Nanobody substitutions against a histidine phosphatase family protein

The target, a histidine phosphatase family protein from Rhodobacterales: MEKKQAQDLIARLSYIRPDGAYSSPYLRALDTIRPFCDSAGLDIQTDPDLAERQLKPFDLWLPFDELIHHLRLSFENWDYKMEGGEPLNDTQRRALRGLRKIAQSNFERPIVAAHGNLIATVLGAIDPDFGFEQWRAMKNPHLYALSYQQDQLRGFEDIG

The starting nanobody, numbered sequentially along its chain: QVQLQESGGGLVQAGGSLRLSCTASGRTSGIKEMGWFRQAPGKEREFVATVLWNNGNTDYADSVKGRFTISRDNAKNTVYLQMNSLKPEDTAVYYCAATDSVFLTKPKDADYWGQGTQVTVSS

Folding the sequences together gives this model.
């Protein structure tokens, strides 16, 4: 993340005033919110349920256009997977499990650092139109606000 | 206003099969998840199976995995529960449930309930 993007994120998160922090265990997700969390005195709790969707085995190399082809197939059929990979439906199941644990916490406004495919699976559970093009259009970082009624997740807003 | 109507319950011998149906009517466009719960006499209502409406992702209670299959027909606003290899401990009233949320594994998660249908498995 560029220094300007990190400073912009800190300002945006400071305006939101989160009271708790969760993240994927992968360093790239942790590092997205760590500067804000350090300055705000928030401990980051990690959860493997928030880890990115594994499209392919880690040691398999594919050209970029082939990766995009498999990503398109994944959003056309959420049970689709490459050998050794994870289908979007499995990612969605664990992501919702992870969010359920967060919803049961004592925090009023937790932040969650995660990844593009994982986020798309959550938003796609809420909005059937959230698919490949919406995933591809995500910024780095990109903020979404999830709307709760009591402890039930009811919707989301794209806040950029 | 959402109304859920179950059907397909009955009496069956152990090892047998039944298929339950639940049809949603009314303002159904907000429903994001539908599923089944059951309640045996003297016990609390418990989760059985659920399916997310948008992409058909499913989840099951451990006690029914491999024996029960939930499916959906979005055009008919209907979910099905195929129950195979039935055991006497599956005897219960089965309730259809639905929610406008993406969590439906506890009775309190449901926004809407059906009236229930009795399933009795004889030994």
């Amino acid at each position: 993340m560029e220094k300007k993007q990190a400073q912009d994120l800190i300002a945006r998160l400071s305006y939101i005033r989160p009271d708790g922090a969760y993240s994927s265990p992968y360093l790239r997700a942790l590092d997205t919110i760590r500067p804000f969390c350090d300055s705000a005195g928030l401990d980051i709790q990690t959860d493997p349920d928030l880890a990115e969707r594994q499209l392919k085995p880690f040691d398999l190399w594919l050209p970029f256009d082939e990766l995009i082809h498999h990503l398109r197939l994944s959003f056309e059929n959420w049970d689709y997977k490459m050998e050794g990979g994870e289908p979007l439906n499995d990612t969605q199941r664990r992501a919702l499990r992870g969010l359920r644990k967060i919803a049961q916490s004592n925090f009023e406004r937790p932040i969650v650092a995660a990844h593009g495919n994982l986020i798309a699976t959550v938003l796609g559970a809420i909005d059937p139109d959230f698919g490949f093009e919406q995933w591809r259009a995500m910024k780095n970082p990109h903020l979404y606000a999830l709307s709760y009624q009591q402890d039930q997740l009811r919707g989301f807003e794209d806040i950029g | 206003q959402v109304q859920l109507q179950e059907s397909g319950g009955g009496l069956v011998q152990a090892g047998g099969s039944l298929r339950l149906s639940c049809t949603a009517s009314g303002r159904t466009s907000g429903i994001k998840e539908m599923g089944w719960f059951r309640q045996a006499p003297g016990k609390e209502r418990e989760f059985v199976a659920t399916v997310l409406w948008n992409n058909g992702n499913t989840d099951y209670a451990d006690s029914v995995k491999g024996r029960f299959t939930i499916s959906r027909d979005n055009a008919k606003n209907t979910v099905y529960l195929q129950m195979n290899s039935l055991k006497p401990e599956d005897t219960a009233v089965y309730y259809c449930a639905a929610t406008d949320s993406v969590f439906l594994t506890k009775p309190k998660d449901a926004d809407y309930w059906g009236q229930g249908t009795q399933v009795t498995v004889s030994s």

Every structure and outcome here comes from a computed prediction of the interface, not a measurement.

1. What is the expected effect of p.Leu52Glu with p.Asn54Leu? In the binder's CDR2 loop, Leu52 rests against target Gln92, while Asn54 hydrogen-bonds to the backbone of target Gly124 and Ala125 and touches Pro128. The pair is expected to diminish binding greatly. No reliable binding position emerges. Leucine cannot make asparagine's side-chain hydrogen bonds, and glutamate puts a charge in place of a hydrocarbon, so either could be responsible.

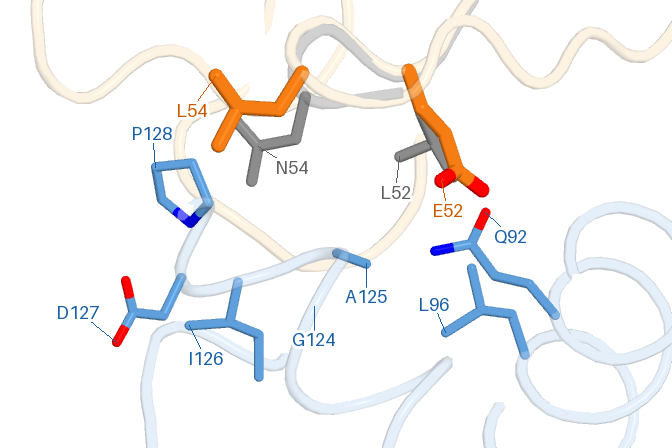
Substitutions p.Leu52Glu and p.Asn54Leu are overlaid on the earlier pose near target Gln92, Gly124 and Ala125, with old side chains gray, new ones orange and target residues blue. Only one of the repeated predictions is pictured each time, with dashes for its possible hydrogen bonds; some don't hold up in repeat predictions, and the text doesn't count them.

2. Does p.Asn57Asp strengthen, weaken or preserve binding? Binder Asn57, in CDR2, hydrogen-bonds to target Gln92, Arg93 and the backbone of Asn89. It weakens binding sharply, by this estimate, and the mutant cannot be placed with confidence. An acid might seem suited to a nearby arginine, but aspartate lacks the amide's hydrogen-bond donor, which this site probably needs.

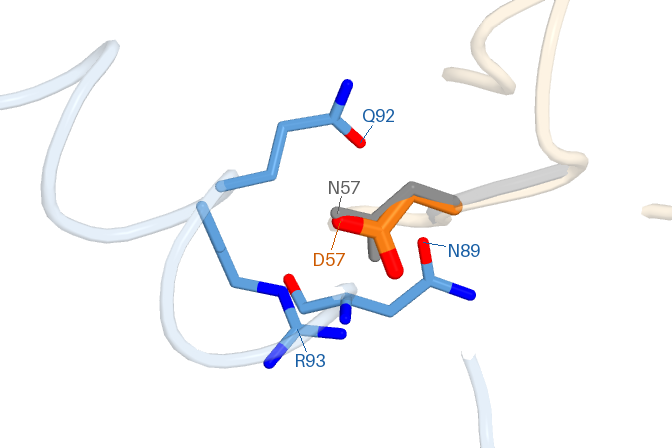
Substitution p.Asn57Asp is overlaid on the earlier pose beside target Asn89, Gln92 and Arg93.

3. True or false: p.Val102Trp strengthens binding? Val102, in the binder's CDR3 loop, nestles among target Leu96, Ala125 and Leu153. False; predicted binding gets much weaker. No dependable complex forms in the model, plausibly because a hydrophobic patch that fits valine has no room for tryptophan's double ring.

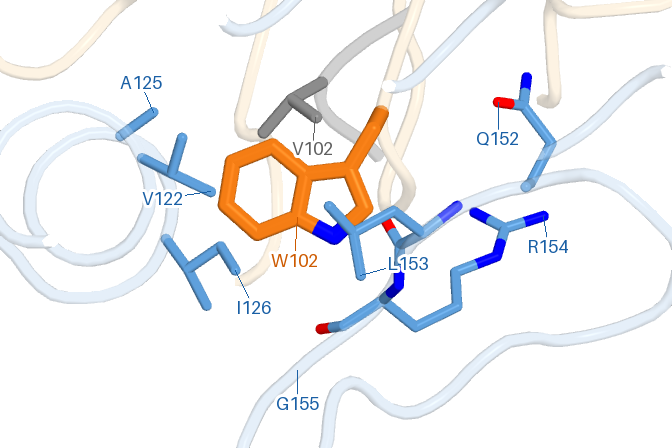
Substitution p.Val102Trp is overlaid on the earlier pose near target Ala125, Ile126 and Leu153.

4. Is p.Asn54Leu with p.Asp109Gly a gain or a loss? Binder Asn54 bonds to the target backbone, while Asp109 in CDR3 forms a salt bridge with target Arg100 and bonds through its own backbone to target Gln152. Seemingly a large loss, as computed, with the binder's placement left uncertain. Both substitutions remove polar groups, and glycine may also loosen the loop, but their effects cannot be separated.

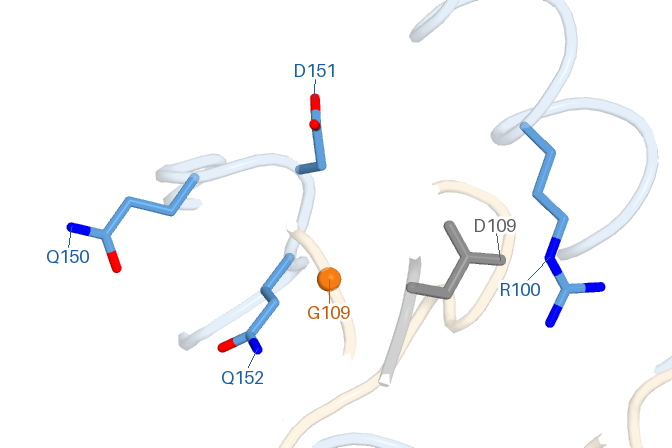
Substitution p.Asp109Gly is shown with target Arg100, Asp151 and Gln152.

5. What should we expect from p.Asp111Tyr? Binder Asp111, in CDR3, makes a salt bridge with target Arg154. Binding is expected to fall steeply, and the model finds no convincing arrangement. Tyrosine is neutral and much larger, so the lost charge pairing, the added bulk or both may explain the drop.

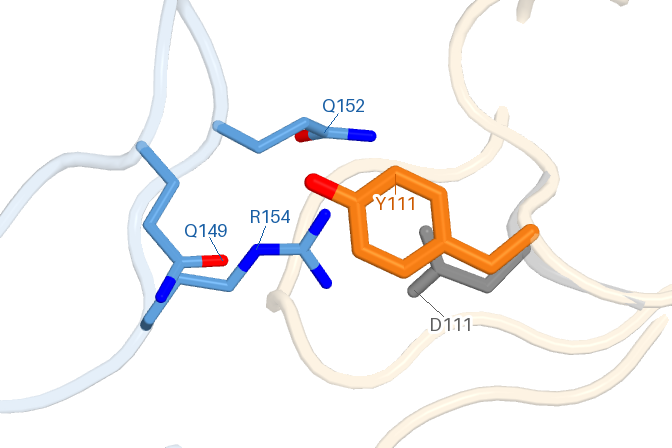
Substitution p.Asp111Tyr is overlaid on the earlier pose near target Gln149, Gln152 and Arg154.

6. Is binding strengthened, weakened or preserved by p.Asn54Asp? Binder Asn54 reaches the backbone of target Gly124 and Ala125. It is greatly weakened, by this estimate, with no trustworthy pose. Because the shape hardly changes, chemistry is the likely cause: backbone carbonyls accept hydrogen bonds from an amide but repel a carboxylate.

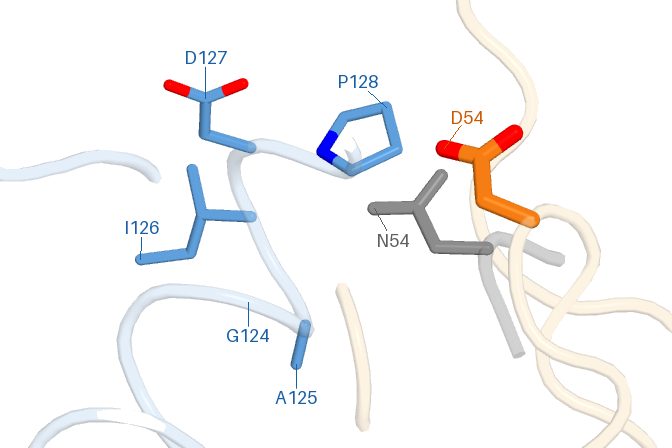
Substitution p.Asn54Asp is shown beside target Gly124 through Pro128.

7. Is it true that p.Phe103Tyr with p.Asp109Leu strengthens binding? Binder Phe103, in CDR3, lies against target Leu96, Leu99, Arg100, Gln152 and Leu153, and binder Asp109 pairs with that same arginine. False; modelled binding is far weaker, and the pose is unresolved. Leucine cannot keep the salt bridge, a plausible cause, though this mutant alone cannot clear the tyrosine.

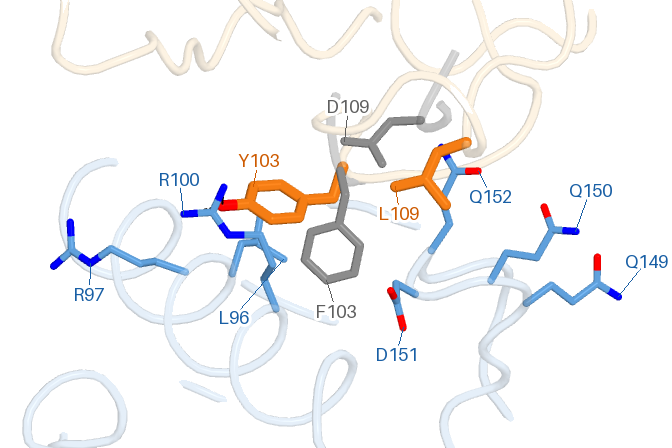
Substitutions p.Phe103Tyr and p.Asp109Leu are shown with target Leu96, Arg100 and Gln152.

8. Would you call p.Leu52Ile with p.Thr58Ser a gain or a loss? Binder Leu52 touches target Gln92, and the backbone of binder Thr58, also in CDR2, bonds to target Arg93. It is a predicted gain, and both substitutions enter the best design so far. Ile52 now meets target Ala125, Ser58 only grazes Arg93, and the backbone of binder Asn57 picks up a bond to that arginine. The loop may sit more comfortably, but neither substitution can be credited alone.

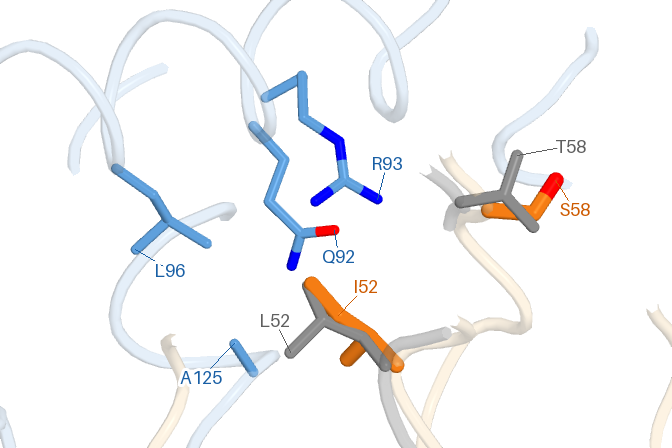
Substitutions p.Leu52Ile and p.Thr58Ser are shown with target Gln92, Arg93 and Ala125.

9. What is the expected effect of p.Ser101Ala? Binder Ser101, in CDR3, hydrogen-bonds to target Gln152 and the backbone of Leu153, and touches Arg154. Essentially no effect is expected, so serine stays. Alanine loses both bonds but still contacts Gln152 and Arg154. Elsewhere, binder Phe103 reaches target Asp151, and binder Lys106 nears the like-charged target Arg100. The hydroxyl's bonds may do little more than repay the cost of leaving water.

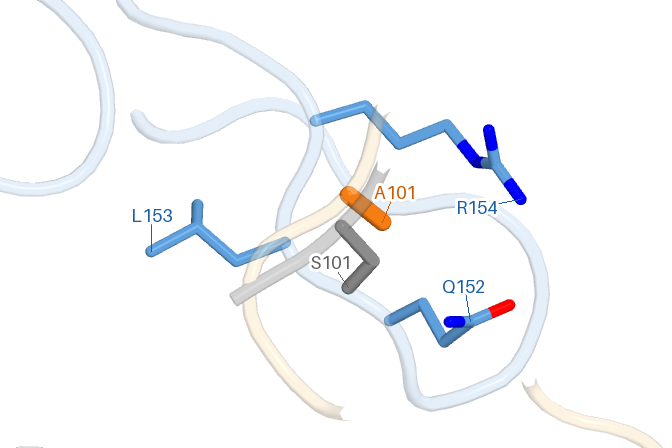
Substitution p.Ser101Ala is shown with target Gln152, Leu153 and Arg154.

10. Does p.Phe103Tyr on its own strengthen, weaken or preserve binding? The binder's ring currently contacts target Leu96, Arg100, Gln152 and Leu153. It strengthens binding, by this estimate, and is carried forward. Tyr103 keeps most of that packing and hydrogen-bonds to target Tyr148 and the backbone of Leu96 and Arg100. The site appears to suit a ring with a polar tip, which points to p.Asp109Leu as the trouble in mutant 7, although the CDR2 sequence differs there.

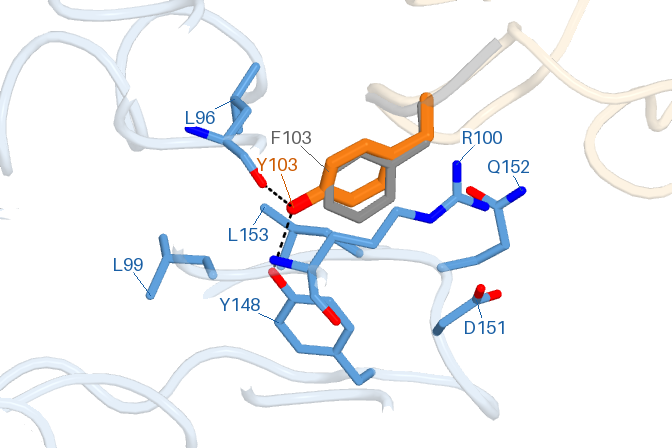
Substitution p.Phe103Tyr is shown with target Leu96, Arg100 and Tyr148.

11. True or false: p.Asp59Gln with p.Tyr103Phe strengthens binding? Binder Asp59, in CDR2, leans on target Arg93, and Tyr103 makes the bonds just described. False; computed binding gets much weaker. Gln59 still touches Arg93, but Phe103 trades tyrosine's hydrogen bonds for a backbone bond to target Gln152, and binder Asp109 loses a bond to that glutamine. Undoing a favorable substitution probably explains some of the loss, and removing an acid beside Arg93 may add to it.

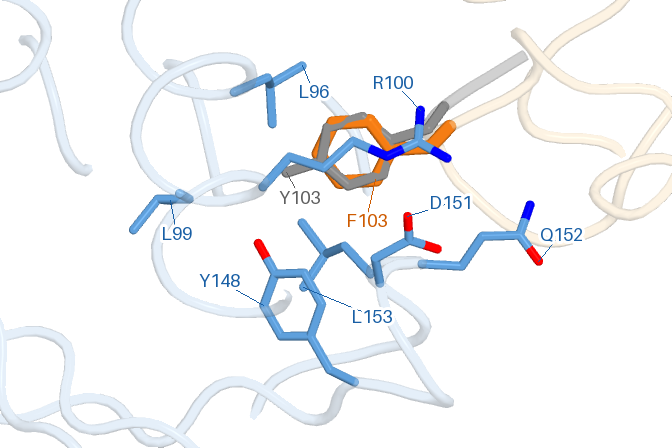
Substitution p.Tyr103Phe is shown with target Leu96, Arg100, Tyr148 and Gln152.

12. Is p.Ile52Ala with p.Tyr103Phe a gain or a loss? Binder Ile52 contacts target Ala125, while Tyr103 bonds to target Leu96, Arg100 and Tyr148. Seemingly a heavy loss in the prediction, which yields no reliable complex. Alanine may leave a gap under CDR2 just as CDR3 loses its helpful hydroxyl, though the share of each is unknown.

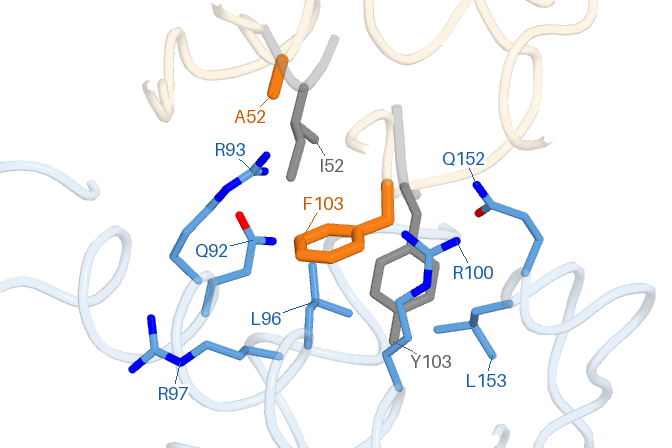
Substitutions p.Ile52Ala and p.Tyr103Phe are shown with target Gln92, Arg93, Leu96 and Arg100.

13. How is p.Lys106Arg expected to affect binding? Binder Lys106, in CDR3, only brushes target Gln104. It is expected to enhance binding, and it joins the best design so far. Arg106 forms a salt bridge with target Asp151, despite lying near the positive target Arg100. Target Arg93 gains a salt bridge from binder Glu33 and packing from Ile52 and Asn57, while binder Ser101 lets go of target Gln152 and binder Tyr103 loses its bond to target Leu96. Arginine's longer reach probably helps, though the wider adjustments may count too.

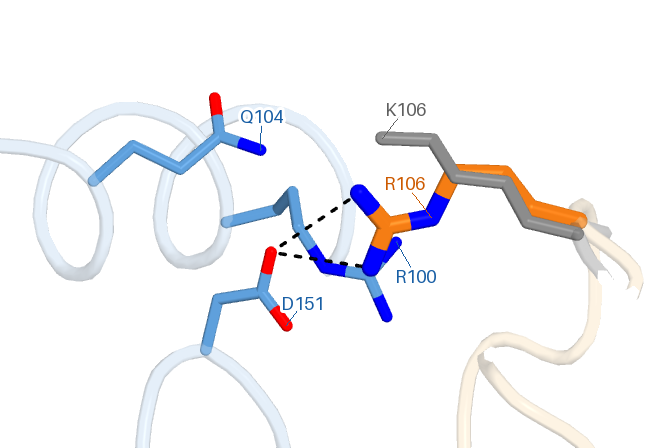
Substitution p.Lys106Arg is shown with target Arg100, Gln104 and Asp151.

14. Would p.Arg106Trp strengthen, weaken or preserve binding? Binder Arg106 sits near both target Asp151 and Arg100. It weakens binding greatly, by this estimate. Trp106 makes only glancing contact with Arg100, and the salt bridge is gone. Binder Ser101 and Tyr103 recover the contacts just lost, but Tyr103 gives up packing against target Arg97 and a bond to Arg100. Charge pairing seems to matter more here than a large surface.

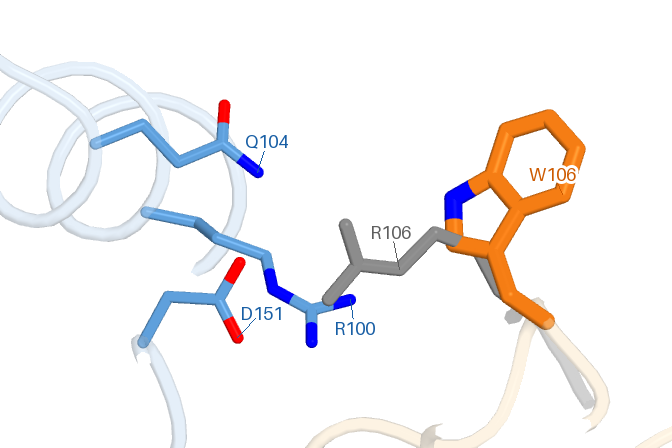
Substitution p.Arg106Trp is shown with target Arg100, Gln104 and Asp151.

15. Is it true that p.Asn57Asp strengthens binding in the best design so far? Binder Asn57 still bonds to target Asn89, Gln92 and Arg93, and now has added contact with the arginine. False; predicted binding is far weaker, and the mutant has no well-defined position. As in mutant 2, a negative charge apparently cannot stand in for the amide.

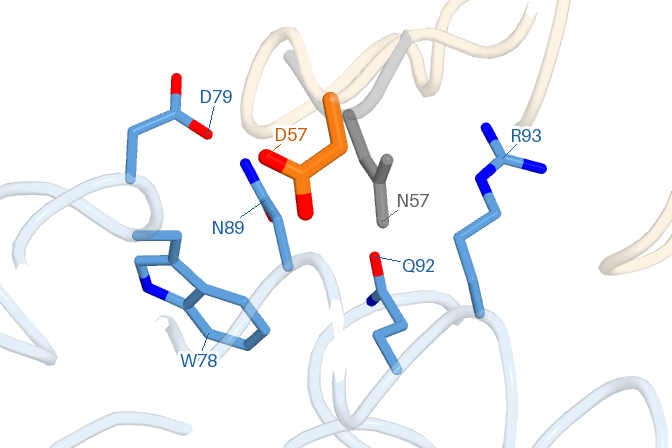
Substitution p.Asn57Asp is overlaid on the earlier pose near target Trp78, Asn89, Gln92 and Arg93.

16. Is p.Asn54Asp a gain or a loss in this setting? Binder Asn54 retains its bonds to the backbone of target Gly124 and Ala125. Seemingly a large loss, as modelled. Asp54 keeps only the contact with target Pro128, and the pose shifts, parting binder Lys32, Ile52 and Asn55 from target Ile126, Ala125 and Trp78, respectively. This suggests that the amide anchors its neighbors too.

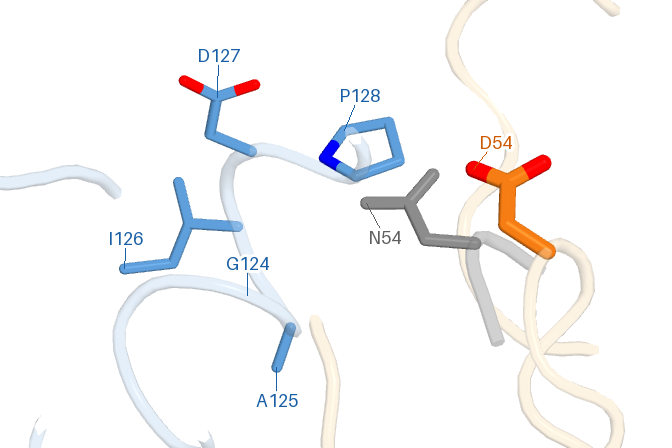
Substitution p.Asn54Asp is shown with target Gly124, Ala125 and Pro128.

17. What should we expect from p.Ser101Ala now? Binder Ser101 bonds to the backbone of target Leu153 and touches Arg154. Binding is expected to stay about the same, and serine is kept. Ala101 rests against target Gln152 and Arg154, and binder Ile52 reaches target Gln92. Binder Val102 gains a backbone-to-backbone bond with Leu153, which may compensate for the missing hydroxyl.

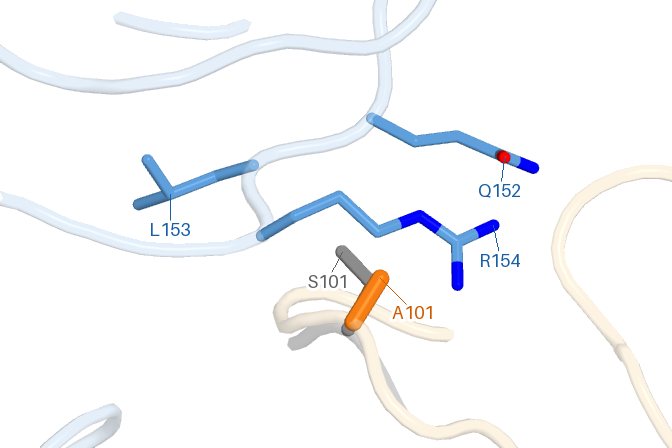
Substitution p.Ser101Ala is shown beside target Gln152 through Arg154.

18. Does p.Asn55Glu with p.Tyr103Trp strengthen, weaken or preserve binding? Binder Asn55, in CDR2, touches target Trp78 and bonds to Asn89 and Gln92, while binder Tyr103 lies along target Leu96, Arg97 and Arg100. The pair weakens binding severely, by this estimate, leaving no credible pose to inspect. Glutamate's length and charge could disturb the polar contacts, or tryptophan could be too bulky against the helix.

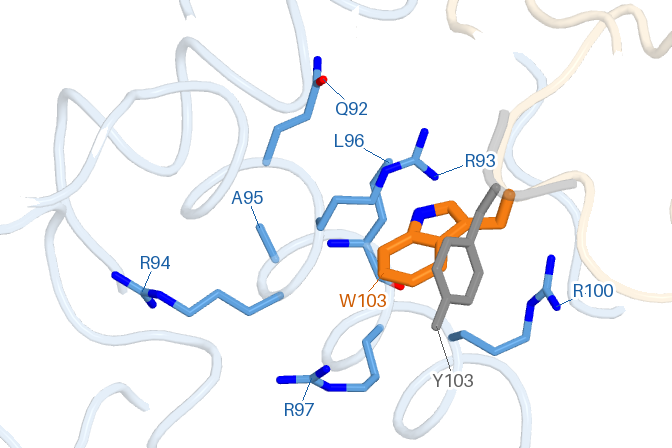
Substitution p.Tyr103Trp is overlaid on the earlier pose near target Leu96, Arg97 and Arg100.

The best design overall is mutant 13, which carries p.Leu52Ile, p.Thr58Ser, p.Phe103Tyr and p.Lys106Arg. It is predicted to bind far better than the starting nanobody, and its interface is modelled with confidence.

Its sequence: QVQLQESGGGLVQAGGSLRLSCTASGRTSGIKEMGWFRQAPGKEREFVATVIWNNGNSDYADSVKGRFTISRDNAKNTVYLQMNSLKPEDTAVYYCAATDSVYLTRPKDADYWGQGTQVTVSS

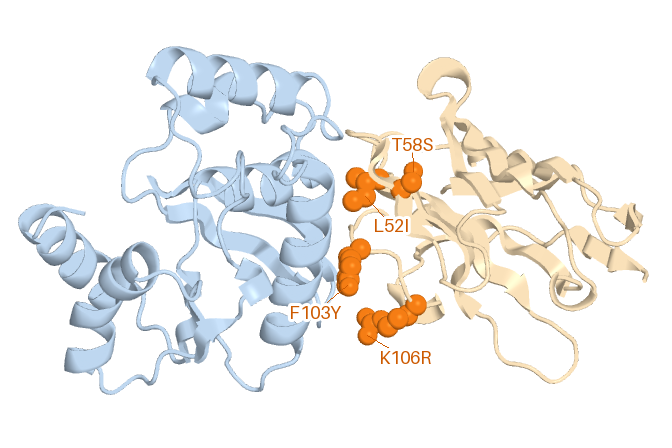
The whole final complex is shown with the target pale blue, the binder pale orange and the side chains that differ from the start as orange spheres.

In the binder's CDR2, the predictions favor neutral amides that can donate hydrogen bonds: Asn54 for the backbone of target Gly124 and Ala125, and Asn57 for target Asn89, Gln92 and Arg93. Binder Asn55 extends this network, though it is never changed alone. Hydrophobic Ile52 and small Ser58 are favored as a pair, and the binder's acidic Glu33 and Asp59 sit beside target Arg93.

In CDR3, they favor compact, hydrophobic Val102 against target Leu96, Ala125 and Leu153, and tyrosine over phenylalanine at binder position 103. They also favor complementary charges, with binder Arg106, Asp109 and Asp111 facing target Asp151, Arg100 and Arg154, respectively. Binder position 101 accepts serine or alanine. The changes to avoid in the binder, by these predictions, are aspartate at 54 or 57, tryptophan at 102 or 106, tyrosine at 111 and, on the evidence of double mutants only, loss of the acid at 109.